# Mutations in a minibinder against a primase C-terminal domain-containing protein

The target was a primase C-terminal domain-containing protein from Enterobacteriaceae.

Target sequence: KKEVRKSIVAEGRNTALFDNLRFYAYSIIFKYQKNDDFCGFMSALEEEAENINDSFEDQLSFKEINHTIRSISSWVWGTFDSDTFSEIQSNRAKK

Starting minibinder: SLEEAARKILRALADYVSGDISVEELVKIIKEVFKETGYEKEFEKIEKKSSDDEDLLEKVMRFIMRSPDLRPAFFKAVDRFRRRKRQ

Here is the predicted structure of the unmutated complex.
Amino acid sequence: KKEVRKSIVAEGRNTALFDNLRFYAYSIIFKYQKNDDFCGFMSALEEEAENINDSFEDQLSFKEINHTIRSISSWVWGTFDSDTFSEIQSNRAKK
Amino acid sequence: SLEEAARKILRALADYVSGDISVEELVKIIKEVFKETGYEKEFEKIEKKSSDDEDLLEKVMRFIMRSPDLRPAFFKAVDRFRRRKRQ
Repeated sequence: KKEVRKSIVAEGRNTALFDNLRFYAYSIIFKYQKNDDFCGFMSALEEEAENINDSFEDQLSFKEINHTIRSISSWVWGTFDSDTFSEIQSNRAKK
Repeated sequence: SLEEAARKILRALADYVSGDISVEELVKIIKEVFKETGYEKEFEKIEKKSSDDEDLLEKVMRFIMRSPDLRPAFFKAVDRFRRRKRQ
């Protein structure tokens, strides 16, 4: 019973972390993509995730935070990389 | 429309990431889009709080991500772009 209660509470915090962190990721990604700086992007997400987690009464574990960071960073970085954007540019180039 | 505005912003972001335009040019384009869609006052408020154009870009994108109207329009433009790549 206690274990199930803790799991339900952890799911709520995981959802809050996921939503807040991904919106933050979309807000900063373009600067980091422009500079091809995945490490800087990851560092920014780690810092923000810690700030979000600090706001919780009971913090998420290191493993939970890292899982969320890796999922968001991979998705957002891949969405806006230069290869993904290259076809928009070719449509602008008149040949 | 908000969808057309979102497509204009996404294209400008692509040009910026590729190096075709500077961050200064990017934020000018976004300002015009905000002006066209009735968000000029909101853009100006963010502009006053920003230390440079990179900071302005981050804050403007954060505003878009927190907007109940602009966020869905932006993601719709992103989804349309991704679907075209699968052809």

All structures and binding outcomes described here are computed predictions, with no affinity measurements behind them.

## Val17→Thr and Met61→Leu

The first candidate combined Val17→Thr in binder helix 1 with Met61→Leu in helix 4, and was predicted to improve binding. Val17 had touched target Phe30, Gln33 and Phe85, whereas threonine kept only Phe30. Leu61 retained methionine's contact with target Ser27 and also reached Phe30, as did binder Phe74.

Closer nonpolar packing around that ring may have outweighed the loss of hydrogen bonds from binder Ser18 and Asp20 to target Gln89. Neither mutation could be credited alone, and both entered the working design.

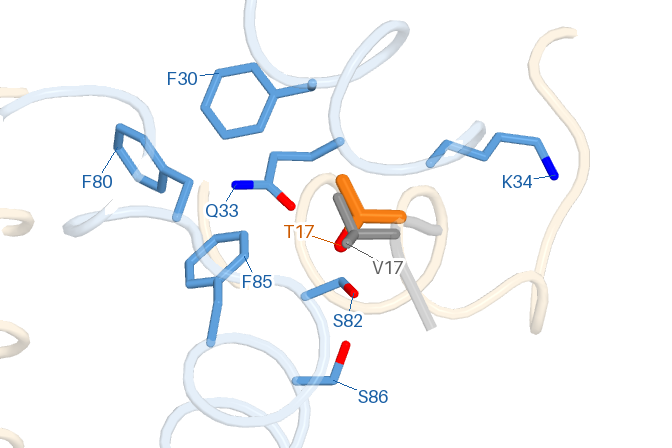
Val17→Thr near target Phe30, Gln33 and Phe85, with the old side chain gray, the new one orange and target residues blue. These views use one predicted model apiece and draw its polar contacts as dashes; the description keeps to bonds found in a majority of the models.

## Arg11→Leu

Arg11→Leu, in helix 1, had a negative predicted effect. Arginine had lain near the like charge of target Arg92, while leucine rested against that residue and hydrogen-bonded to it through the backbone. Although this looked favorable locally, binder Thr17 left target Phe30 for Gln33, and Ala14 lost target Gln89. Those changes along the helix may have cost more than the relief of repulsion gained.

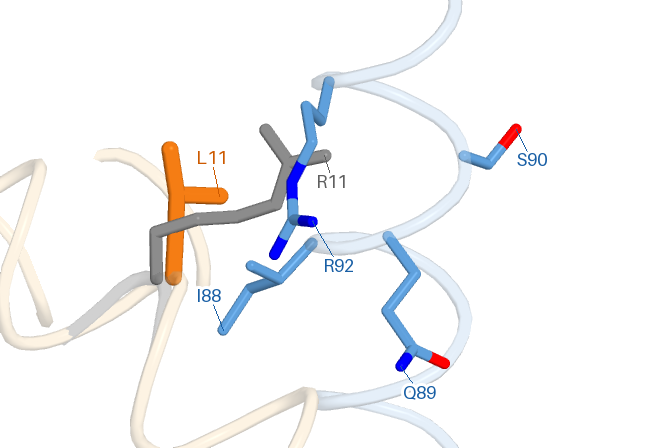
Arg11→Leu beside target Ile88, Gln89 and Arg92.

## Glu58→Arg and Lys85→Leu

With Glu58→Arg in helix 4 and Lys85→Leu in helix 5, the modelled interface deteriorated severely, and the binder could not be placed reliably. Glu58 had touched target Ile28 and formed a salt bridge with Lys31. Binder Lys85 had lain against target Thr84 and Ile88 and hydrogen-bonded to the Gly78 backbone. Arginine would bring a positive charge toward Lys31, and leucine's side chain cannot donate a hydrogen bond, so either could have contributed.

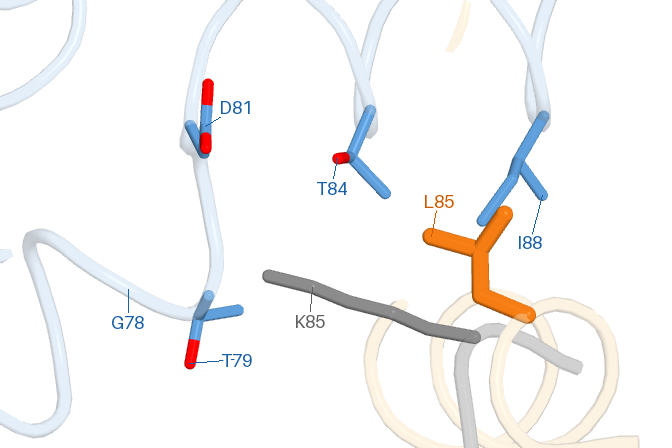
Lys85→Leu, overlaid on the earlier pose, near target Gly78, Thr84 and Ile88.

## Ser18→Glu and Leu61→Tyr

The candidate carrying Ser18→Glu in helix 1 and Leu61→Tyr in helix 4 underperformed greatly in silico, yielding no dependable binding arrangement. Ser18 had only grazed target Ser86, but Leu61 had fitted against target Ser27 and Phe30. A bulky, rigid tyrosine may have crowded that site, although the new charge at position 18 could not be excluded as a cause.

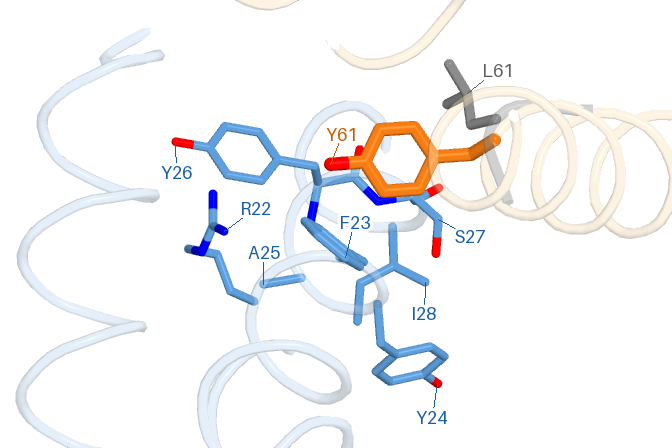
Leu61→Tyr, superimposed on the earlier pose, near target Phe23, Tyr26 and Ser27.

## Phe81→His

For Phe81→His in helix 5, the predicted effect was positive. Phenylalanine had contacted target Phe85, Ile88 and Gln89. Histidine kept Phe85 and Ile88, settled against target Thr79 and hydrogen-bonded to its backbone. Elsewhere, binder Arg11 left target Arg92 for Gln89, and Arg62 gained target Ser27.

The site appeared to suit a ring that offered both a flat packing surface and a polar nitrogen. His81 joined Thr17 and Leu61 in the working design.

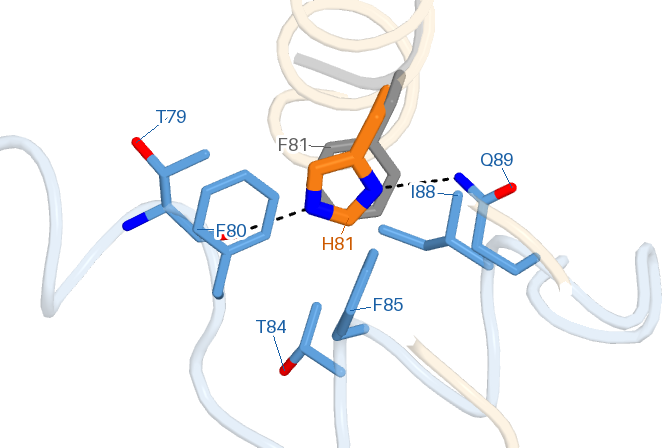
Phe81→His among target Thr79, Phe85, Ile88 and Gln89.

## Arg7→Met and Arg86→Gly

Together, Arg7→Met in helix 1 and Arg86→Gly in helix 5 were predicted to impair binding strongly. Neither position engaged the target consistently before or after, and the loss of binder Lys85's contact with target Ile88 hardly explained so large an effect. Glycine may have loosened the end of the helix, or the removal of positive charge may have mattered.

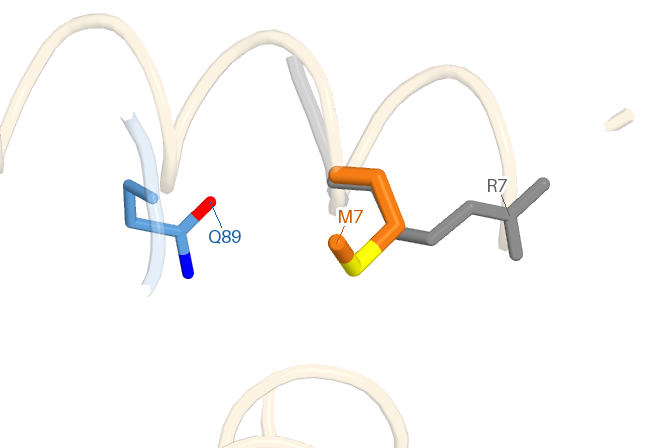
Arg7→Met with target Gln89.

## Leu61→Val and Arg82→Leu

Leu61→Val in helix 4, paired with Arg82→Leu in helix 5, fell far behind the working design in silico and left the binder's position uncertain. The shorter valine might not reach target Ser27 and Phe30 as Leu61 had. Arg82 had lain along target Trp75 and Thr79, making a hydrogen bond to Thr79 that a leucine side chain could not replace. The pairing left the responsibility unresolved.

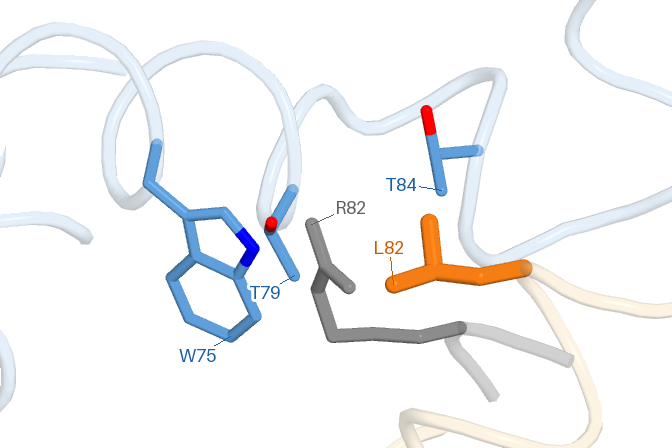
Arg82→Leu near target Trp75, Thr79 and Thr84.

## Arg11→His and Tyr16→Phe

The modelled interface deteriorated sharply with Arg11→His and Tyr16→Phe, both in helix 1. Position 11 exchanged target Gln89 for Arg92. Phe16, lacking tyrosine's hydroxyl, kept target Phe30 and Lys34 but lost Lys31.

The whole binder shifted: Asp15 gained a salt bridge with target Arg92, while Leu13 parted from target Phe85 and Arg62 from Ser27. The added charge pair apparently did not make up for the disturbed packing.

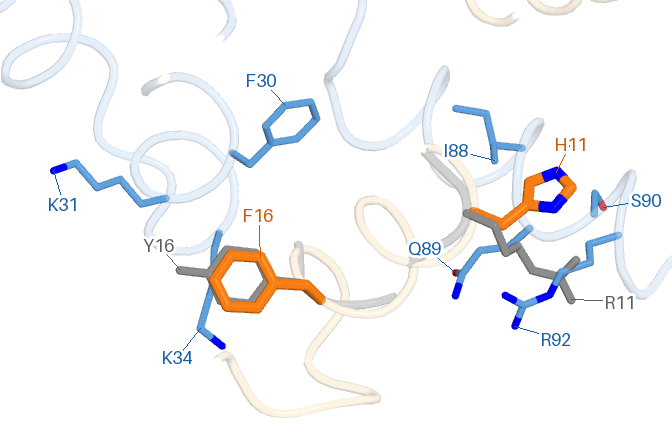
Tyr16→Phe and Arg11→His with target Phe30, Lys31, Lys34, Gln89 and Arg92.

## Asp79→His

Asp79→His, in helix 5, had a large negative predicted effect. Neither side chain made lasting contact with the target. Nevertheless, binder His81 lost both its packing and its hydrogen bond with target Thr79, and Arg62 lost a salt bridge with target Glu48. Asp79 may have helped position these residues indirectly, but its own contacts offered no explanation.

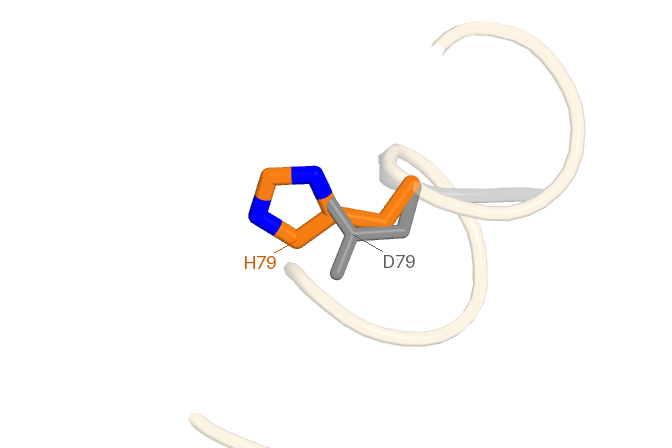
Asp79→His, with no target residue near enough to be drawn.

## Glu58→Val and Arg82→Ala

Combining Glu58→Val in helix 4 with Arg82→Ala in helix 5 was predicted to impair binding substantially. Valine still touched target Ile28 but could not form the salt bridge with Lys31. Alanine gave up target Trp75 and Thr79 and merely brushed Ile88. Binder Arg62 also lost target Tyr24 and Ser27, and Lys85 lost Ile88, suggesting that both helices had loosened their hold.

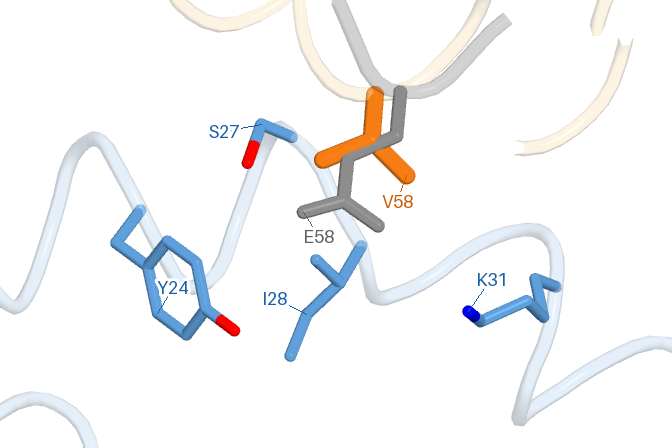
Glu58→Val near target Tyr24, Ser27, Ile28 and Lys31.

## Ser18→Lys

The candidate with Ser18→Lys in helix 1 underperformed in silico. Lysine made fuller contact with target Ser86 than serine had, but gained no salt bridge, and binder Lys85 lost target Thr84. These small changes did not clearly explain the result, though a long, flexible side chain may have brought little benefit at this edge.

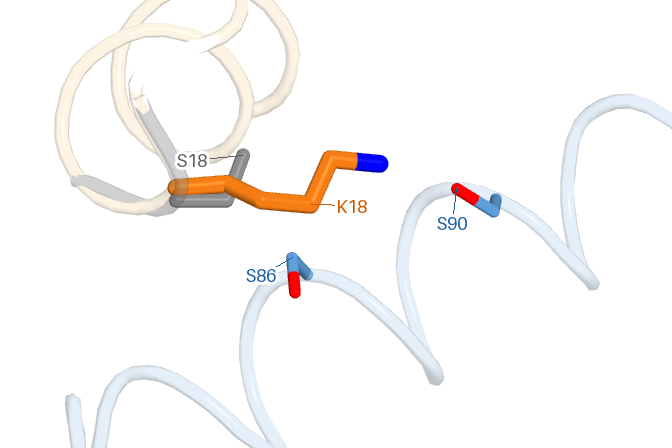
Ser18→Lys beside target Ser86 and Ser90.

## Arg82→Ala

On its own, Arg82→Ala in helix 5 left predicted binding essentially unchanged. The contacts with target Trp75 and Thr79 disappeared, including the hydrogen bond, but binder Lys85 came against Thr79 and perhaps compensated. The earlier decline with Glu58→Val therefore seemed to arise from that mutation or from the combination. The working design retained Arg82.

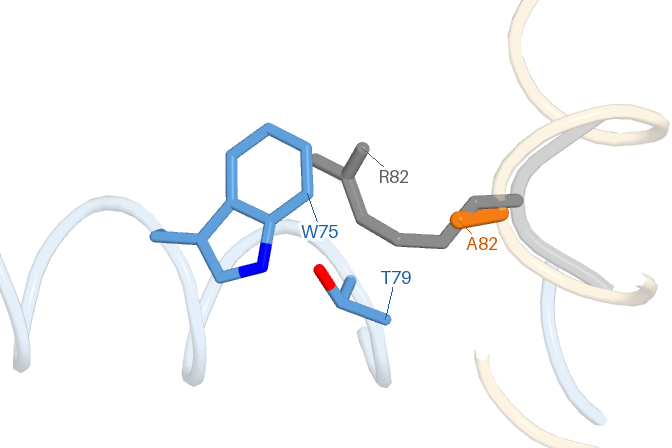
Arg82→Ala beside target Trp75 and Thr79.

## Tyr16→Trp and Glu58→Val

The predicted effect of Tyr16→Trp in helix 1 with Glu58→Val in helix 4 was about neutral. Tryptophan preserved the contacts with target Phe30, Lys31 and Lys34 and added a backbone hydrogen bond with Lys34, which binder Thr17 now also touched. Val58 lost target Ile28 and lay against Lys31 without a salt bridge.

Tryptophan may have offset a cost at position 58, or valine may have been tolerable while Arg82 remained. Neither mutation was carried forward.

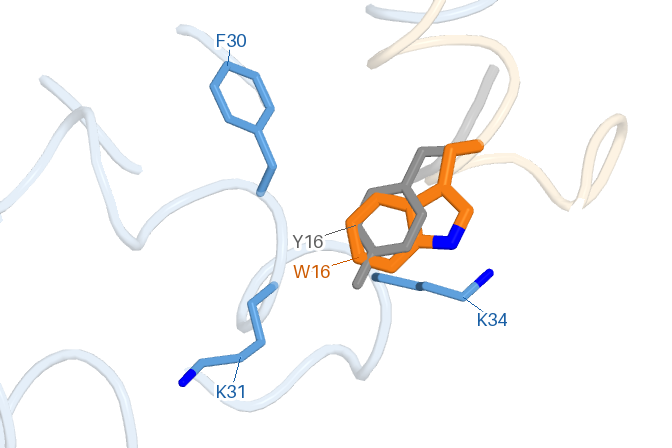
Tyr16→Trp against target Phe30, Lys31 and Lys34.

## Phe74→Ala

Phe74→Ala, in helix 5, was predicted to impair binding severely, and no reliable placement on the target emerged. Phe74 had met target Phe30, the ring also contacted by binder Leu13, Tyr16, Thr17 and Leu61. Reducing it to a methyl group probably left a cavity in this cluster and may also have weakened the binder's own core.

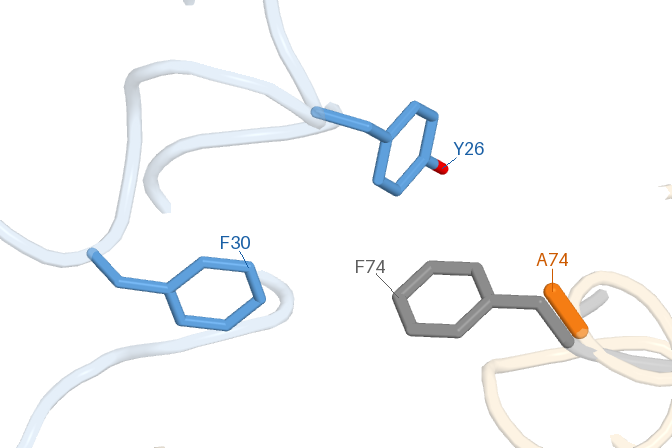
Phe74→Ala, laid over the earlier pose, with target Tyr26 and Phe30.

## Leu10→Ser and Ser18→Ile

Leu10→Ser and Ser18→Ile, both in helix 1, caused the modelled interface to deteriorate markedly. Leu10 had covered target Phe85 and Gln89, whereas serine offered only a hydrogen bond to Gln89. Ile18 rested on target Ser86, which serine had scarcely reached. Binder His81 also lost its hydrogen bond to the target Thr79 backbone. Uncovering Phe85 was a plausible cost, though its share could not be separated from that of Ile18.

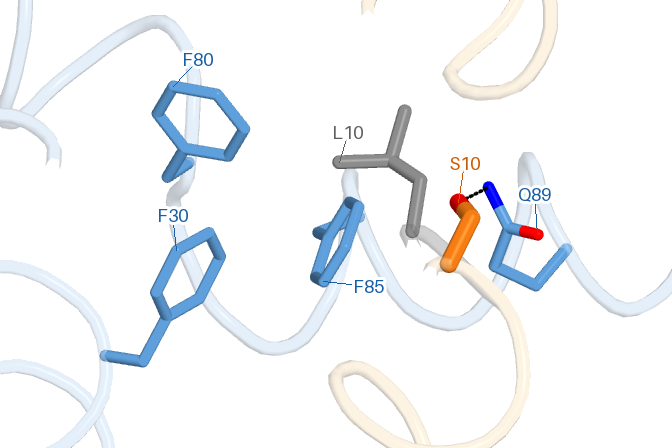
Leu10→Ser near target Phe80, Phe85 and Gln89.

## Phe75→Asp and Val78→Ala

The helix 5 pair Phe75→Asp and Val78→Ala had a strongly negative predicted effect, leaving the docking geometry in doubt. Phe75 had nestled against target Phe23 and Tyr26, and Val78 against Phe80. Both mutations removed nonpolar surface from this aromatic patch, and aspartate added a charge that would probably be costly to bury.

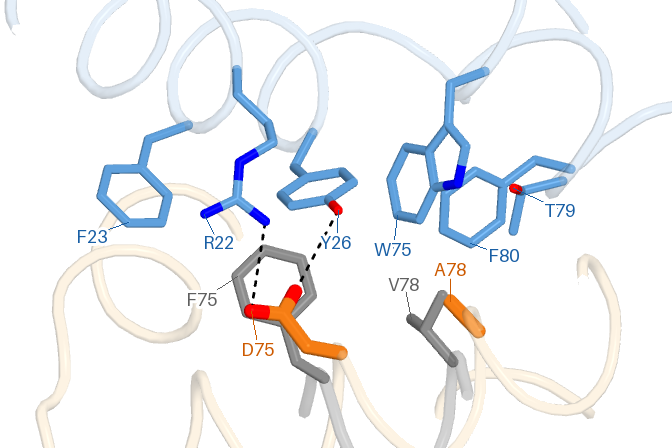
Phe75→Asp and Val78→Ala near target Phe23, Tyr26 and Phe80.

## Ala14→Gln and Phe75→Asp

With Ala14→Gln in helix 1 and Phe75→Asp in helix 5, the candidate underperformed in silico. Gln14 lost alanine's contacts with target Phe85 and Gln89, and binder Leu10 and Leu13 also left Phe85. Asp75 lost target Tyr26 but kept Phe23 and formed a salt bridge with Arg22.

The decline was milder than when Asp75 accompanied Ala78. Retaining Val78 may have helped, with the salt bridge perhaps recovering part of the lost packing energy.

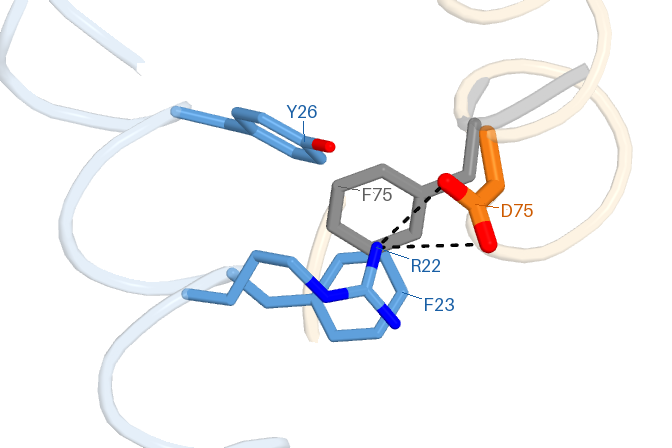
Phe75→Asp near target Arg22, Phe23 and Tyr26, with the old binder overlaid on the new pose.

## Ala14→Arg and Arg71→Gln

Ala14→Arg in helix 1, together with Arg71→Gln in helix 5, was predicted to impair binding greatly. Gln71 preserved arginine's contact with target Phe23, but Arg14 found no stable partner. As with Gln14, binder Leu10 and Leu13 lost target Phe85, and Arg11 lost Gln89. The repeated pattern suggested that long side chains at position 14 disturbed the seating of helix 1, although both came with a second mutation.

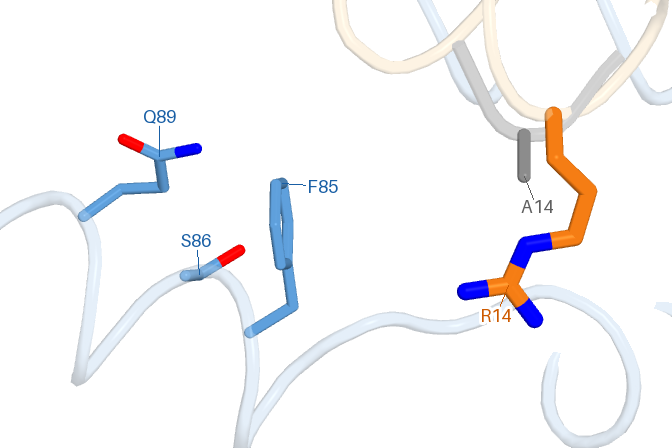
Ala14→Arg near target Phe85, Ser86 and Gln89.

## The resulting design

The best design carried Val17→Thr, Met61→Leu and Phe81→His. It far outperformed the starting binder in silico, and its interface was predicted with confidence.

Final sequence: SLEEAARKILRALADYTSGDISVEELVKIIKEVFKETGYEKEFEKIEKKSSDDEDLLEKVLRFIMRSPDLRPAFFKAVDRHRRRKRQ

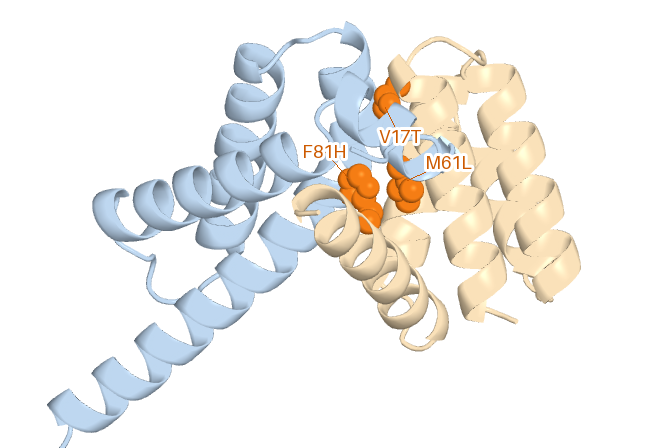
The final complex, with the target pale blue, the binder pale orange and side chains that differ from the start shown as orange spheres.

## What the target wants from a binder

The predictions favored close nonpolar packing around the target's aromatic residues. Target Phe30 was enclosed by binder Leu13, Tyr16, Thr17, Leu61 and Phe74, with the clearest evidence for a large hydrophobic side chain at 74. Target Phe85 appeared to suit leucines at 10 and 13 and a small alanine at 14. Binder Met65, Phe75 and Val78 covered the patch formed by target Phe23, Tyr26 and Phe80.

Among polar contacts, the best supported was binder His81, whose ring combined packing with a hydrogen bond to the target Thr79 backbone. The favored design also paired Glu58 with target Lys31, Arg62 with target Glu48, and Lys85 with the target Gly78 backbone, though none of these was tested alone. Binder Arg82 could be replaced by alanine with little predicted change when the rest was kept.

Single mutations argued against Ala74, Leu11, Lys18 and His79 in the binder, the last despite lying away from the target. Paired mutations argued more tentatively against enlarging Ala14, placing valine or tyrosine at 61, reversing the charge at 58, or giving up hydrophobic bulk at 10, 75 and 78. In these models, a new hydrogen bond or salt bridge did not rescue a candidate that had lost packing against the target's aromatic rings.